The target is a DUF982 domain-containing protein from Hyphomicrobiales, possibly a single domain of it. The binding site spans helix, strand and loop, and mixes charged and polar side chains with a few hydrophobic ones.

Target sequence: MTGSSRFEKPVVVQVSRHSSERVVFDVNDASNILLRHLHRQTAKRKAAMDACLQVLRGEAHPPVARRAFVAAALEAKILRSD

The binder is an antibody Fv, starting as: VH: QVQLQESGPGLVKPSETLSLTCTVSGFSDDDVNYHWVRQAPGKGLEWLGVIFGSGETGYNTPFTSRLTISVDTSKNQFSLKLSSVTAADTAVYYCAREDFDALYHWGQGTLVTVSS VL: EIVLTQSPDFQSVTPKEKVTITCRASQSVGRLLHWYQQKPDQSPKLLIKHATQSVSGIPSRFSGSGSGTDFTLTINSLEAEDAATYYCQQSSVLLWTFGQGTKLEIK

The predicted pose of the binder on its target:
């Protein structure tokens, strides 16, 4: 629905071994994962949060946030497919 | 084995601050999100807000100016403060622990009545 | 805000019957829709998570289906102890919401 925040290709994560895989379609999905499931405040998490916010404000495009999110997800060891 | 227990005054005067504490016992770690939910008598569940494991918070829109959720990790406690209460804030207040994006563990609930 | 609308608001049911309760979301929540049971004077209890996933300790007669905007909770062969109010809840966005509730009573 919010086409300007949508990723060209979804990102798949698994936030714990006890949960099913989650498909991250857009910046809002990514923000939700970052805030709710990445609890360590690392530089990559901060960069991803900032990038998501910039896209939501119209100051950046979704690929910027996608790339930053993938880096944060990889660091957190939750990335399954990008 | 995780247990949550709400505590605080059951009666609060209008215009004052409602203050509750949730004590978490059993297995607990700082990777967990904690929530407050309330239920007015005879009504449905209303989500109030969350404190994330990061220490960040999120509040339901009607409460953004009045609600504060905080955590004391040294005591395994988190708390709720709701300022400027009215009779509309009379409810059973639940604390709950999030697991897998759902509220798996709930406290028993505590009734708070706002009355003169 | 994502509004969850349950149907019916109330249902009087007979033991051993199959009961269905629906939840419709105002926008897609994917599979991030959960079901709770609340018996009188008790805390809510999680029944189904992620639309369809069973929860440890919950009787197998409870099942969930759906994705996106339309979800169903099914109770196969209702028991008298299932008299309760049932809520759906979405976790797809930062602002969580509950449905208005569906009350089941035993005839």
């Amino acid at each position: 629905m919010t086409g300007s925040s949508r990723f060209e290709k979804p990102v798949v994560v698994q936030v714990s071994r006890h949960s099913s895989e989650r498909v991250v379609f857009d910046v809002n999905d990514a923000s939700n994962i970052l805030l709710r499931h990445l609890h360590r405040q690392t530089a990559k998490r901060k960069a991803a949060m900032d990038a998501c916010l910039q896209v939501l404000r119209g100051e950046a495009h979704p690929p910027v946030a996608r790339r930053a999110f993938v880096a944060a997800a990889l660091e957190a060891k939750i990335l399954r497919s990008d | 084995q995780v247990q949550l227990q709400e505590s605080g005054p059951g009666l609060v005067k209008p215009s004052e601050t409602l203050s509750l504490t949730c004590t978490v016992s059993g297995f607990s770690d700082d990777d967990v999100n904690y929530h407050w939910v309330r239920q007015a008598p005879g009504k449905g569940l209303e989500w109030l807000g969350v404190i994330f494991g990061s220490g960040e918070t999120g509040y339901n829109t009607p409460f953004t100016s009045r609600l504060t959720i905080s955590v004391d990790t040294s005591k395994n406690q988190f708390s709720l403060k709701l300022s400027s209460v009215t009779a509309a804030d009379t409810a059973v207040y639940y604390c709950a622990r999030e697991d897998f994006d759902a509220l798996y563990h709930w406290g028993q609930g505590t009734l708070v009545t706002v009355s003169s | 805000e994502i509004v969850l609308t349950q149907s019916p608001d109330f249902q009087s049911v007979t033991p051993k019957e199959k009961v269905t309760i629906t939840c419709r979301a105002s926008q897609s929540v994917g599979r991030l829709l959960h079901w709770y049971q609340q018996k009188p004077d008790q805390s809510p209890k999680l029944l189904i998570k992620h639309a369809t996933q069973s929860v440890s300790g919950i009787p197998s007669r409870f099942s969930g289906s759906g994705s996106g905007t339309d979800f169903t909770l099914t109770i196969n062969s209702l028991e008298a102890e299932d008299a309760a109010t049932y809520y759906c809840q979405q976790s797809s966005v930062l602002l969580w919401t509950f449905g208005q509730g569906t009350k089941l009573e035993i005839k």

Numbering runs sequentially along each chain. Antibody residues are marked heavy or light, and the rest belong to the target, whose site includes Arg22, Leu35, Arg36, His39 and Arg45. Every structure here is modelled, and every effect on binding comes from a calculation on the interface rather than from an experiment. Each round is compared with the baseline, the best design so far.

Round 1. What happens on mutating light Gln53 to Ser?

Result: Predicted binding is about the same, and the baseline stays. The glutamine, in CDR-L2, hydrogen bonds to target Ser20, whereas the shorter serine makes no lasting contact. That bond appears to be dispensable.

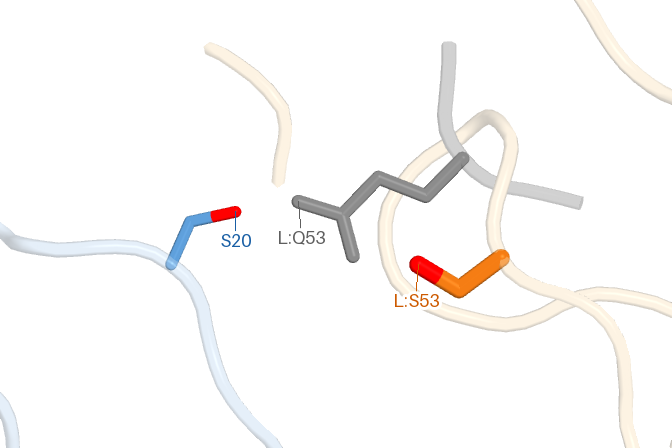
Light Gln53 to Ser beside target Ser20, with the old side chain in gray, the new one in orange and the target in blue. The close-ups each come from a single predicted structure, whose polar contacts are dashed; some don't hold up in repeat predictions, and the text doesn't count them.

Round 2. How does heavy Ser54 to Gln fare?

Result: The mutation is predicted to impair binding and is dropped. This CDR-H2 serine rests against target His39 and hydrogen bonds to Gln41 through its backbone. The variant cannot be placed reliably on the target, so crowding by the longer glutamine is only a possible explanation.

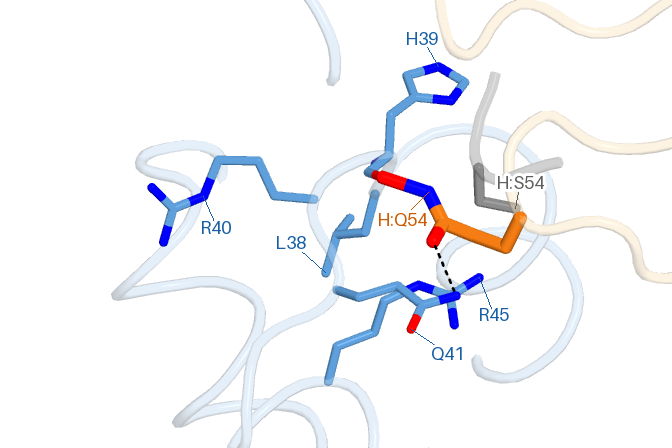
Heavy Ser54 to Gln, with target His39, Gln41 and Arg45.

Round 3. What comes of pairing heavy Asp101 to Leu with light Ser91 to Lys?

Result: Predicted binding is far weaker, and neither is kept. Heavy Asp101, in CDR-H3, forms a salt bridge with target Arg22 and a hydrogen bond with His37, while light Ser91, in CDR-L3, only grazes Asn32. The variant's placement is uncertain. Removing an acid and adding a base plausibly suits this arginine-rich surface poorly, but the two effects cannot be separated.

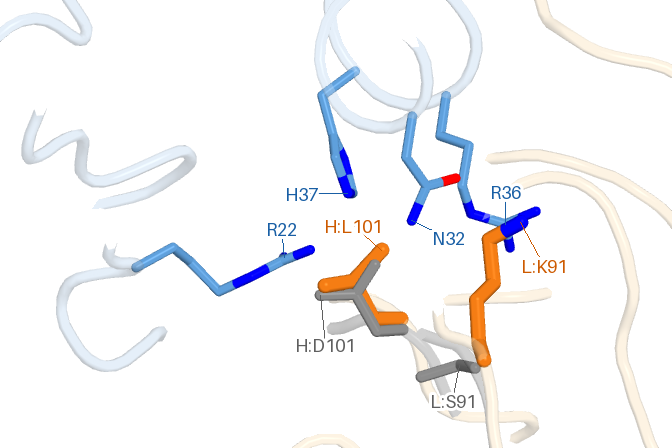
Heavy Asp101 to Leu and light Ser91 to Lys, laid onto the baseline's pose, with target Arg22, Asn32, Arg36 and His37.

Round 4. What does light Gly30 to Arg do?

Result: It is predicted to boost binding greatly, and the variant becomes the baseline. Glycine at this CDR-L1 position has no steady contact with the target. Arginine reaches across to form a salt bridge with Asp29, hydrogen bond to the backbone of Val23 and lie against Phe25. Its length and positively charged tip seem well matched to this patch.

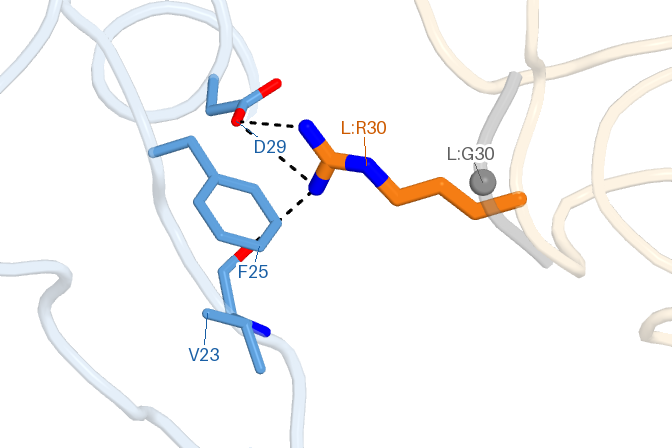
Light Gly30 to Arg, with target Val23, Phe25 and Asp29.

Round 5. What is the effect of heavy Ser54 to Gly?

Result: Predicted binding is stronger, so the glycine is carried forward. In the current baseline, the serine leans on target His39 and Gln41. Glycine trades that packing for a backbone hydrogen bond to Gln41. Together with the glutamine variant, this suggests that a minimal residue lets the loop settle best.

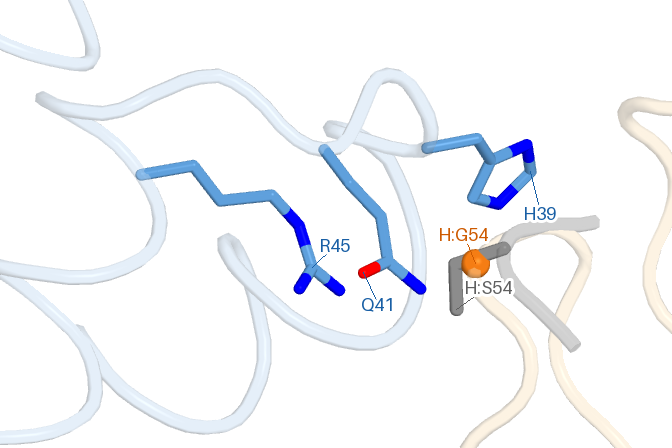
Heavy Ser54 to Gly, with target His39, Gln41 and Arg45.

Round 6. What follows from light Val93 to Ser?

Result: Binding is predicted to be essentially unchanged, and valine stays. Either side chain at this CDR-L3 position merely brushes target Asn32 and Arg36. Neighbouring light Leu94 loses a backbone hydrogen bond to Arg36 at no evident cost.

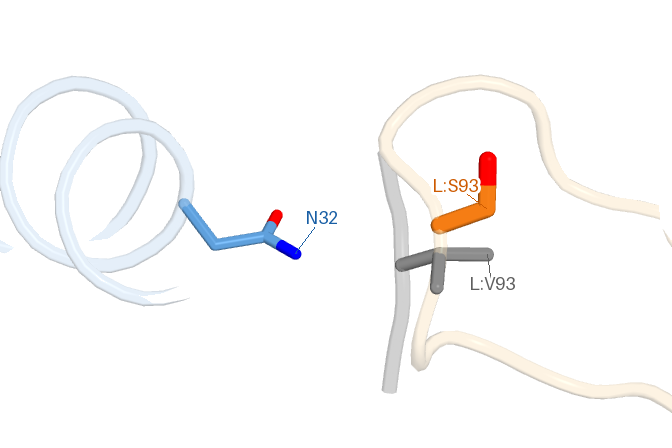
Light Val93 to Ser, with target Asn32.

Round 7. How do heavy Glu56 to Asp and light Val93 to Asp fare together?

Result: The pair is predicted to diminish binding sharply and is set aside. At heavy position 56, in CDR-H2, aspartate still touches target Leu35 but loses the salt bridge to Arg45, probably because it is one carbon shorter. Heavy Phe100 also loses contact with Val15. Light Asp93 hardly meets the target, like the valine before it, though its charge may share the blame.

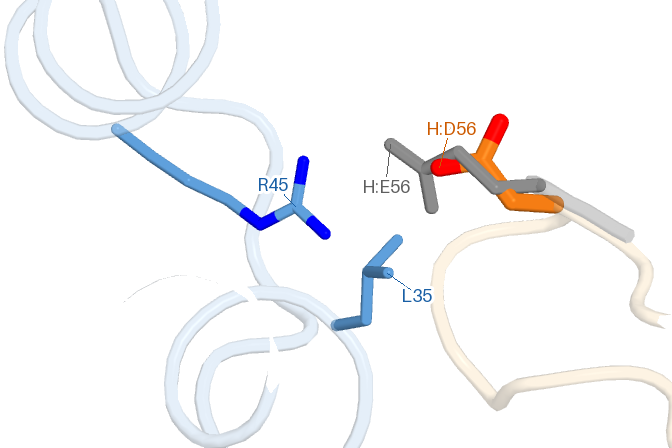
Heavy Glu56 to Asp, with target Leu35 and Arg45.

Round 8. What happens with heavy Asn33 to Thr?

Result: Predicted binding is much weaker, and the baseline holds. The CDR-H1 asparagine hydrogen bonds to target His39 and the backbone of Arg36. Threonine only skims Arg36, and the contacts of heavy Phe100 with Val15 and light Leu94 with Arg36 also go. A hydroxyl on a short, branched side chain apparently cannot replace the amide.

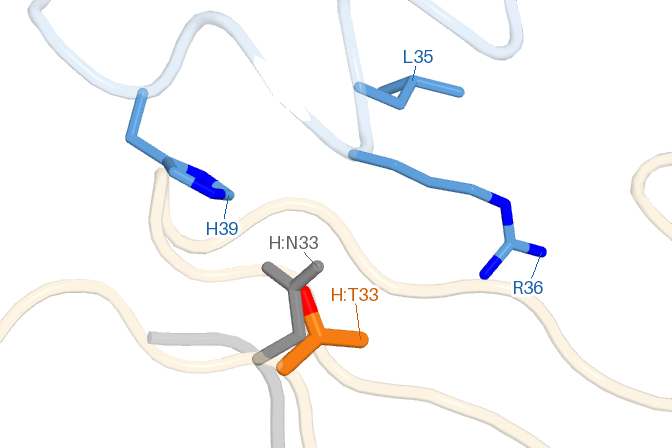
Heavy Asn33 to Thr, with target Leu35, Arg36 and His39.

Round 9. What about heavy Gly55 to Asn with heavy Phe100 to Tyr?

Result: Predicted binding hardly moves, and neither is adopted. Heavy position 55, in CDR-H2, has no steady target contact either way. In CDR-H3, tyrosine lies against target Val15 and Ser16 just as phenylalanine does, so either ring seems to serve.

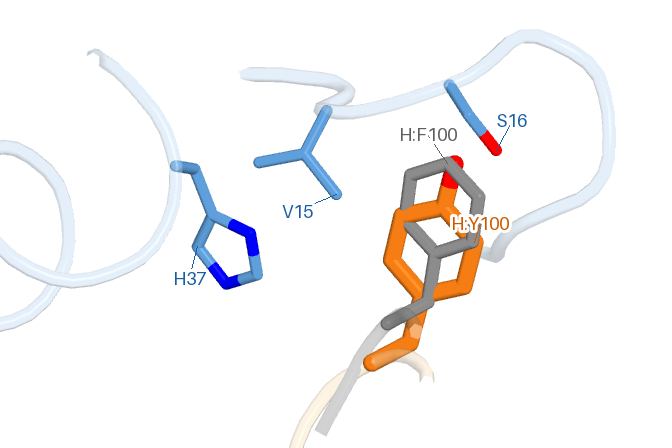
Heavy Phe100 to Tyr, with target Val15, Ser16 and His37.

Round 10. What comes of heavy Tyr34 to Arg with heavy Gly58 to Ile?

Result: Together they are predicted to improve binding, and both enter the baseline. Neither position, in CDR-H1 and CDR-H2 respectively, has a steady target contact before or after. Elsewhere, heavy Asp31 gains a hydrogen bond to target His39, heavy Glu98 packs against Arg36, and heavy Asp101 gains a salt bridge to Arg36, while light Leu94 loses its backbone bond to that arginine. The effect may be indirect, through loop positioning, and cannot be assigned to either mutation alone.

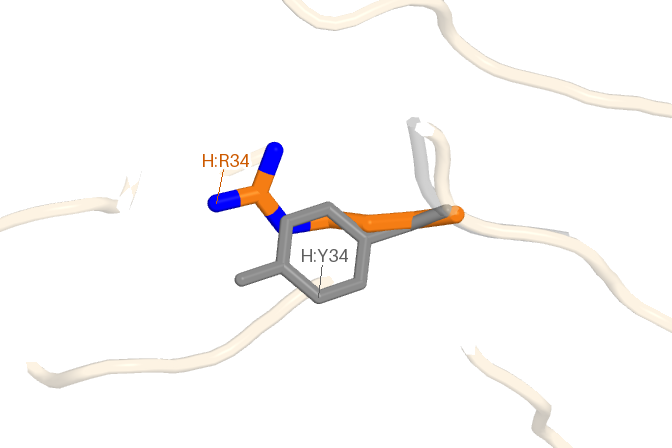
Heavy Tyr34 to Arg, with no target residue near enough to be drawn.

Round 11. What do light Arg30 to Gly and light Thr52 to Ser do?

Result: Predicted binding is weaker, so both are discarded. Glycine gives up the arginine's contacts with target Val23, Phe25 and Asp29. Light position 52, in CDR-L2, makes no lasting contact with either side chain. Given round 4, losing the arginine is the likely cause.

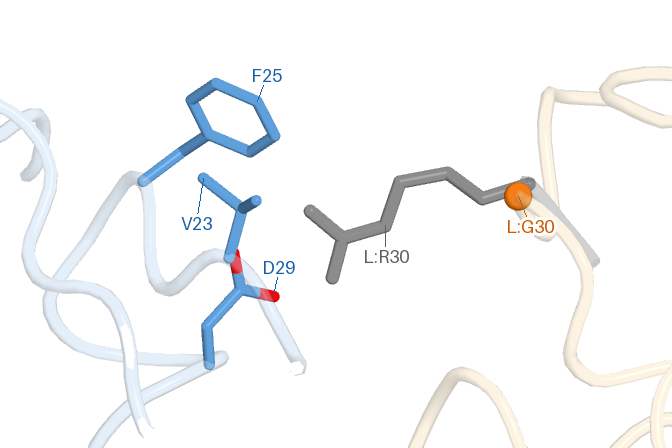
Light Arg30 to Gly, with target Val23, Phe25 and Asp29.

Round 12. How does light Arg30 to Val fare alongside light Leu32 to Glu?

Result: These CDR-L1 mutations are predicted to impair binding and are not retained. Valine keeps none of the arginine's contacts. The leucine packs against target Arg22, whereas glutamate scarcely touches it and forms no salt bridge despite its opposite charge. Either loss could contribute.

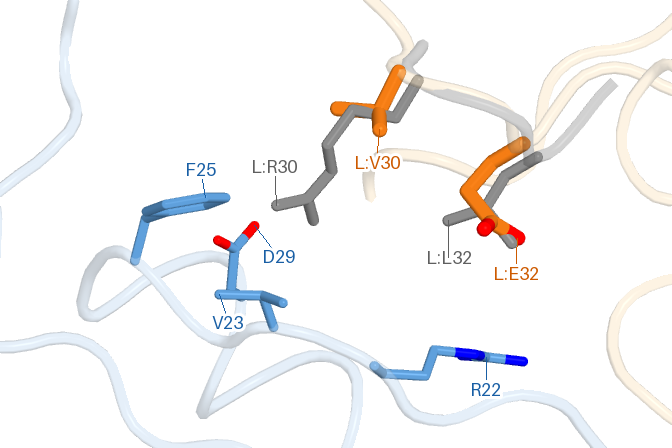
Light Arg30 to Val and light Leu32 to Glu, with target Arg22, Val23, Phe25 and Asp29.

Round 13. What is the effect of heavy Phe52 to Gln?

Result: Predicted binding is far weaker, and phenylalanine stays. Its ring, in CDR-H2, sits against target Leu35 and Arg36. No dependable arrangement emerges for the variant, but a flexible, polar glutamine is presumably a poor substitute for that broad hydrophobic face.

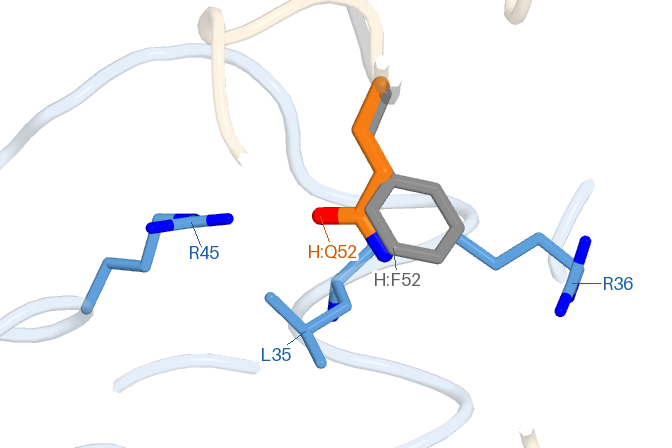
Heavy Phe52 to Gln, laid onto the baseline's pose, with target Leu35, Arg36 and Arg45.

Round 14. What happens on mutating heavy Glu56 to Trp?

Result: The mutation is predicted to diminish binding greatly and is rejected. Tryptophan keeps contact with target Leu35 and adds Met49, but forfeits the salt bridge to Arg45 and a hydrogen bond to Gln41. Heavy Asp31 and heavy Asn33 lose their hydrogen bonds too, although heavy Asp101 gains one to His37. Extra hydrophobic contact does not appear to repay the polar losses.

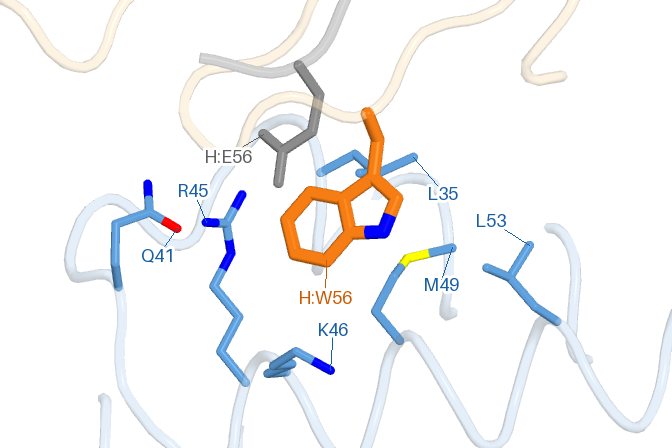
Heavy Glu56 to Trp, with target Leu35, Gln41, Arg45 and Met49.

Round 15. What does heavy Asp101 to Gln do?

Result: Much weaker binding is predicted, and the baseline is unchanged. The aspartate forms salt bridges with target Arg22 and Arg36, while neutral glutamine simply rests on Arg36. Heavy Asn33 and heavy Gly54 lose their hydrogen bonds, and CDR-L3 picks up contacts with target Asn28 and Ser31, suggesting that the antibody shifts. In line with round 3, the negative charge seems to anchor it.

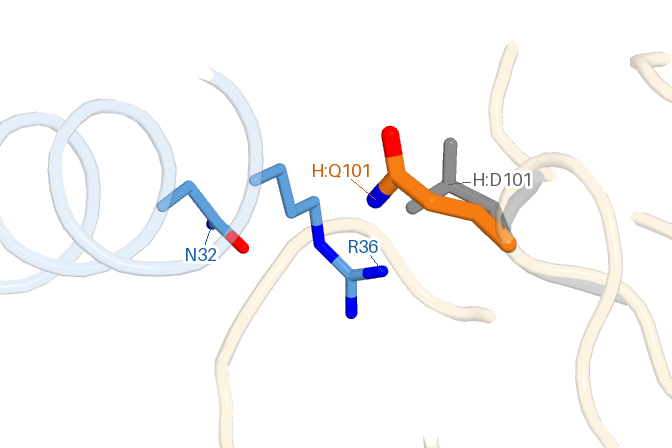
Heavy Asp101 to Gln, with the baseline laid onto the new pose, beside target Asn32 and Arg36.

Round 16. What follows from heavy Phe52 to Ser?

Result: Serine is predicted to impair binding severely and is not kept. The ring's packing on target Leu35 and Arg36 gives way to glancing contact with Leu35 and Arg45. Heavy Asp31 and heavy Asn33 lose their existing hydrogen bonds, and new contacts elsewhere with Leu35, Met49 and Ser31 do not compensate. Both polar replacements point to a need for hydrophobic bulk here.

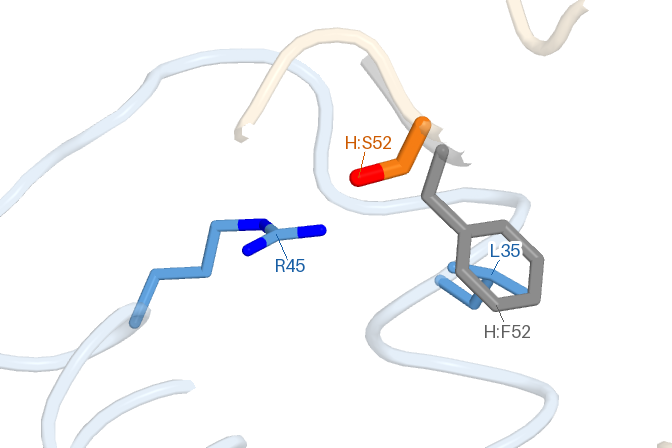
Heavy Phe52 to Ser, with the baseline laid onto the new pose, beside target Leu35 and Arg45.

The best design is the baseline from round 10, whose predicted binding is far stronger than that of the start. It carries light Gly30 to Arg, heavy Ser54 to Gly, heavy Tyr34 to Arg and heavy Gly58 to Ile, and its interface is modelled with confidence.

Final sequence: VH: QVQLQESGPGLVKPSETLSLTCTVSGFSDDDVNRHWVRQAPGKGLEWLGVIFGGGETIYNTPFTSRLTISVDTSKNQFSLKLSSVTAADTAVYYCAREDFDALYHWGQGTLVTVSS VL: EIVLTQSPDFQSVTPKEKVTITCRASQSVRRLLHWYQQKPDQSPKLLIKHATQSVSGIPSRFSGSGSGTDFTLTINSLEAEDAATYYCQQSSVLLWTFGQGTKLEIK

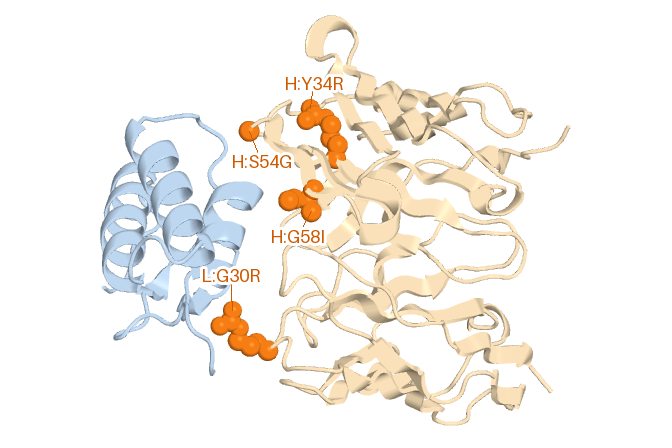
The final complex, with the target in pale blue, the binder in pale orange and side chains that differ from the start as orange spheres.

The predictions favor a binder that meets the target's arginines with acids: heavy Asp101 for Arg22 and Arg36, and heavy Glu56, with its longer reach, for Arg45. They also favor a hydrophobic ring at heavy position 52 against Leu35 and Arg36, an asparagine at heavy position 33 for His39 and the Arg36 backbone, and glycine at heavy position 54 beside Gln41. Heavy Glu98 and light Trp96 help surround Arg36, though neither is varied. At light position 30 the preferred charge is positive, with arginine spanning Val23, Phe25 and Asp29. Heavy Arg34 and heavy Ile58 are favored as a pair, without steady contacts of their own.

Serine at light position 53 or 93 and tyrosine at heavy position 100 appear to be tolerated. The predictions argue against neutralizing heavy Asp101, shortening heavy Glu56 or making it aromatic, putting polar residues in place of heavy Phe52, enlarging heavy position 54, and giving up either the amide of heavy Asn33 or the reach of light Arg30.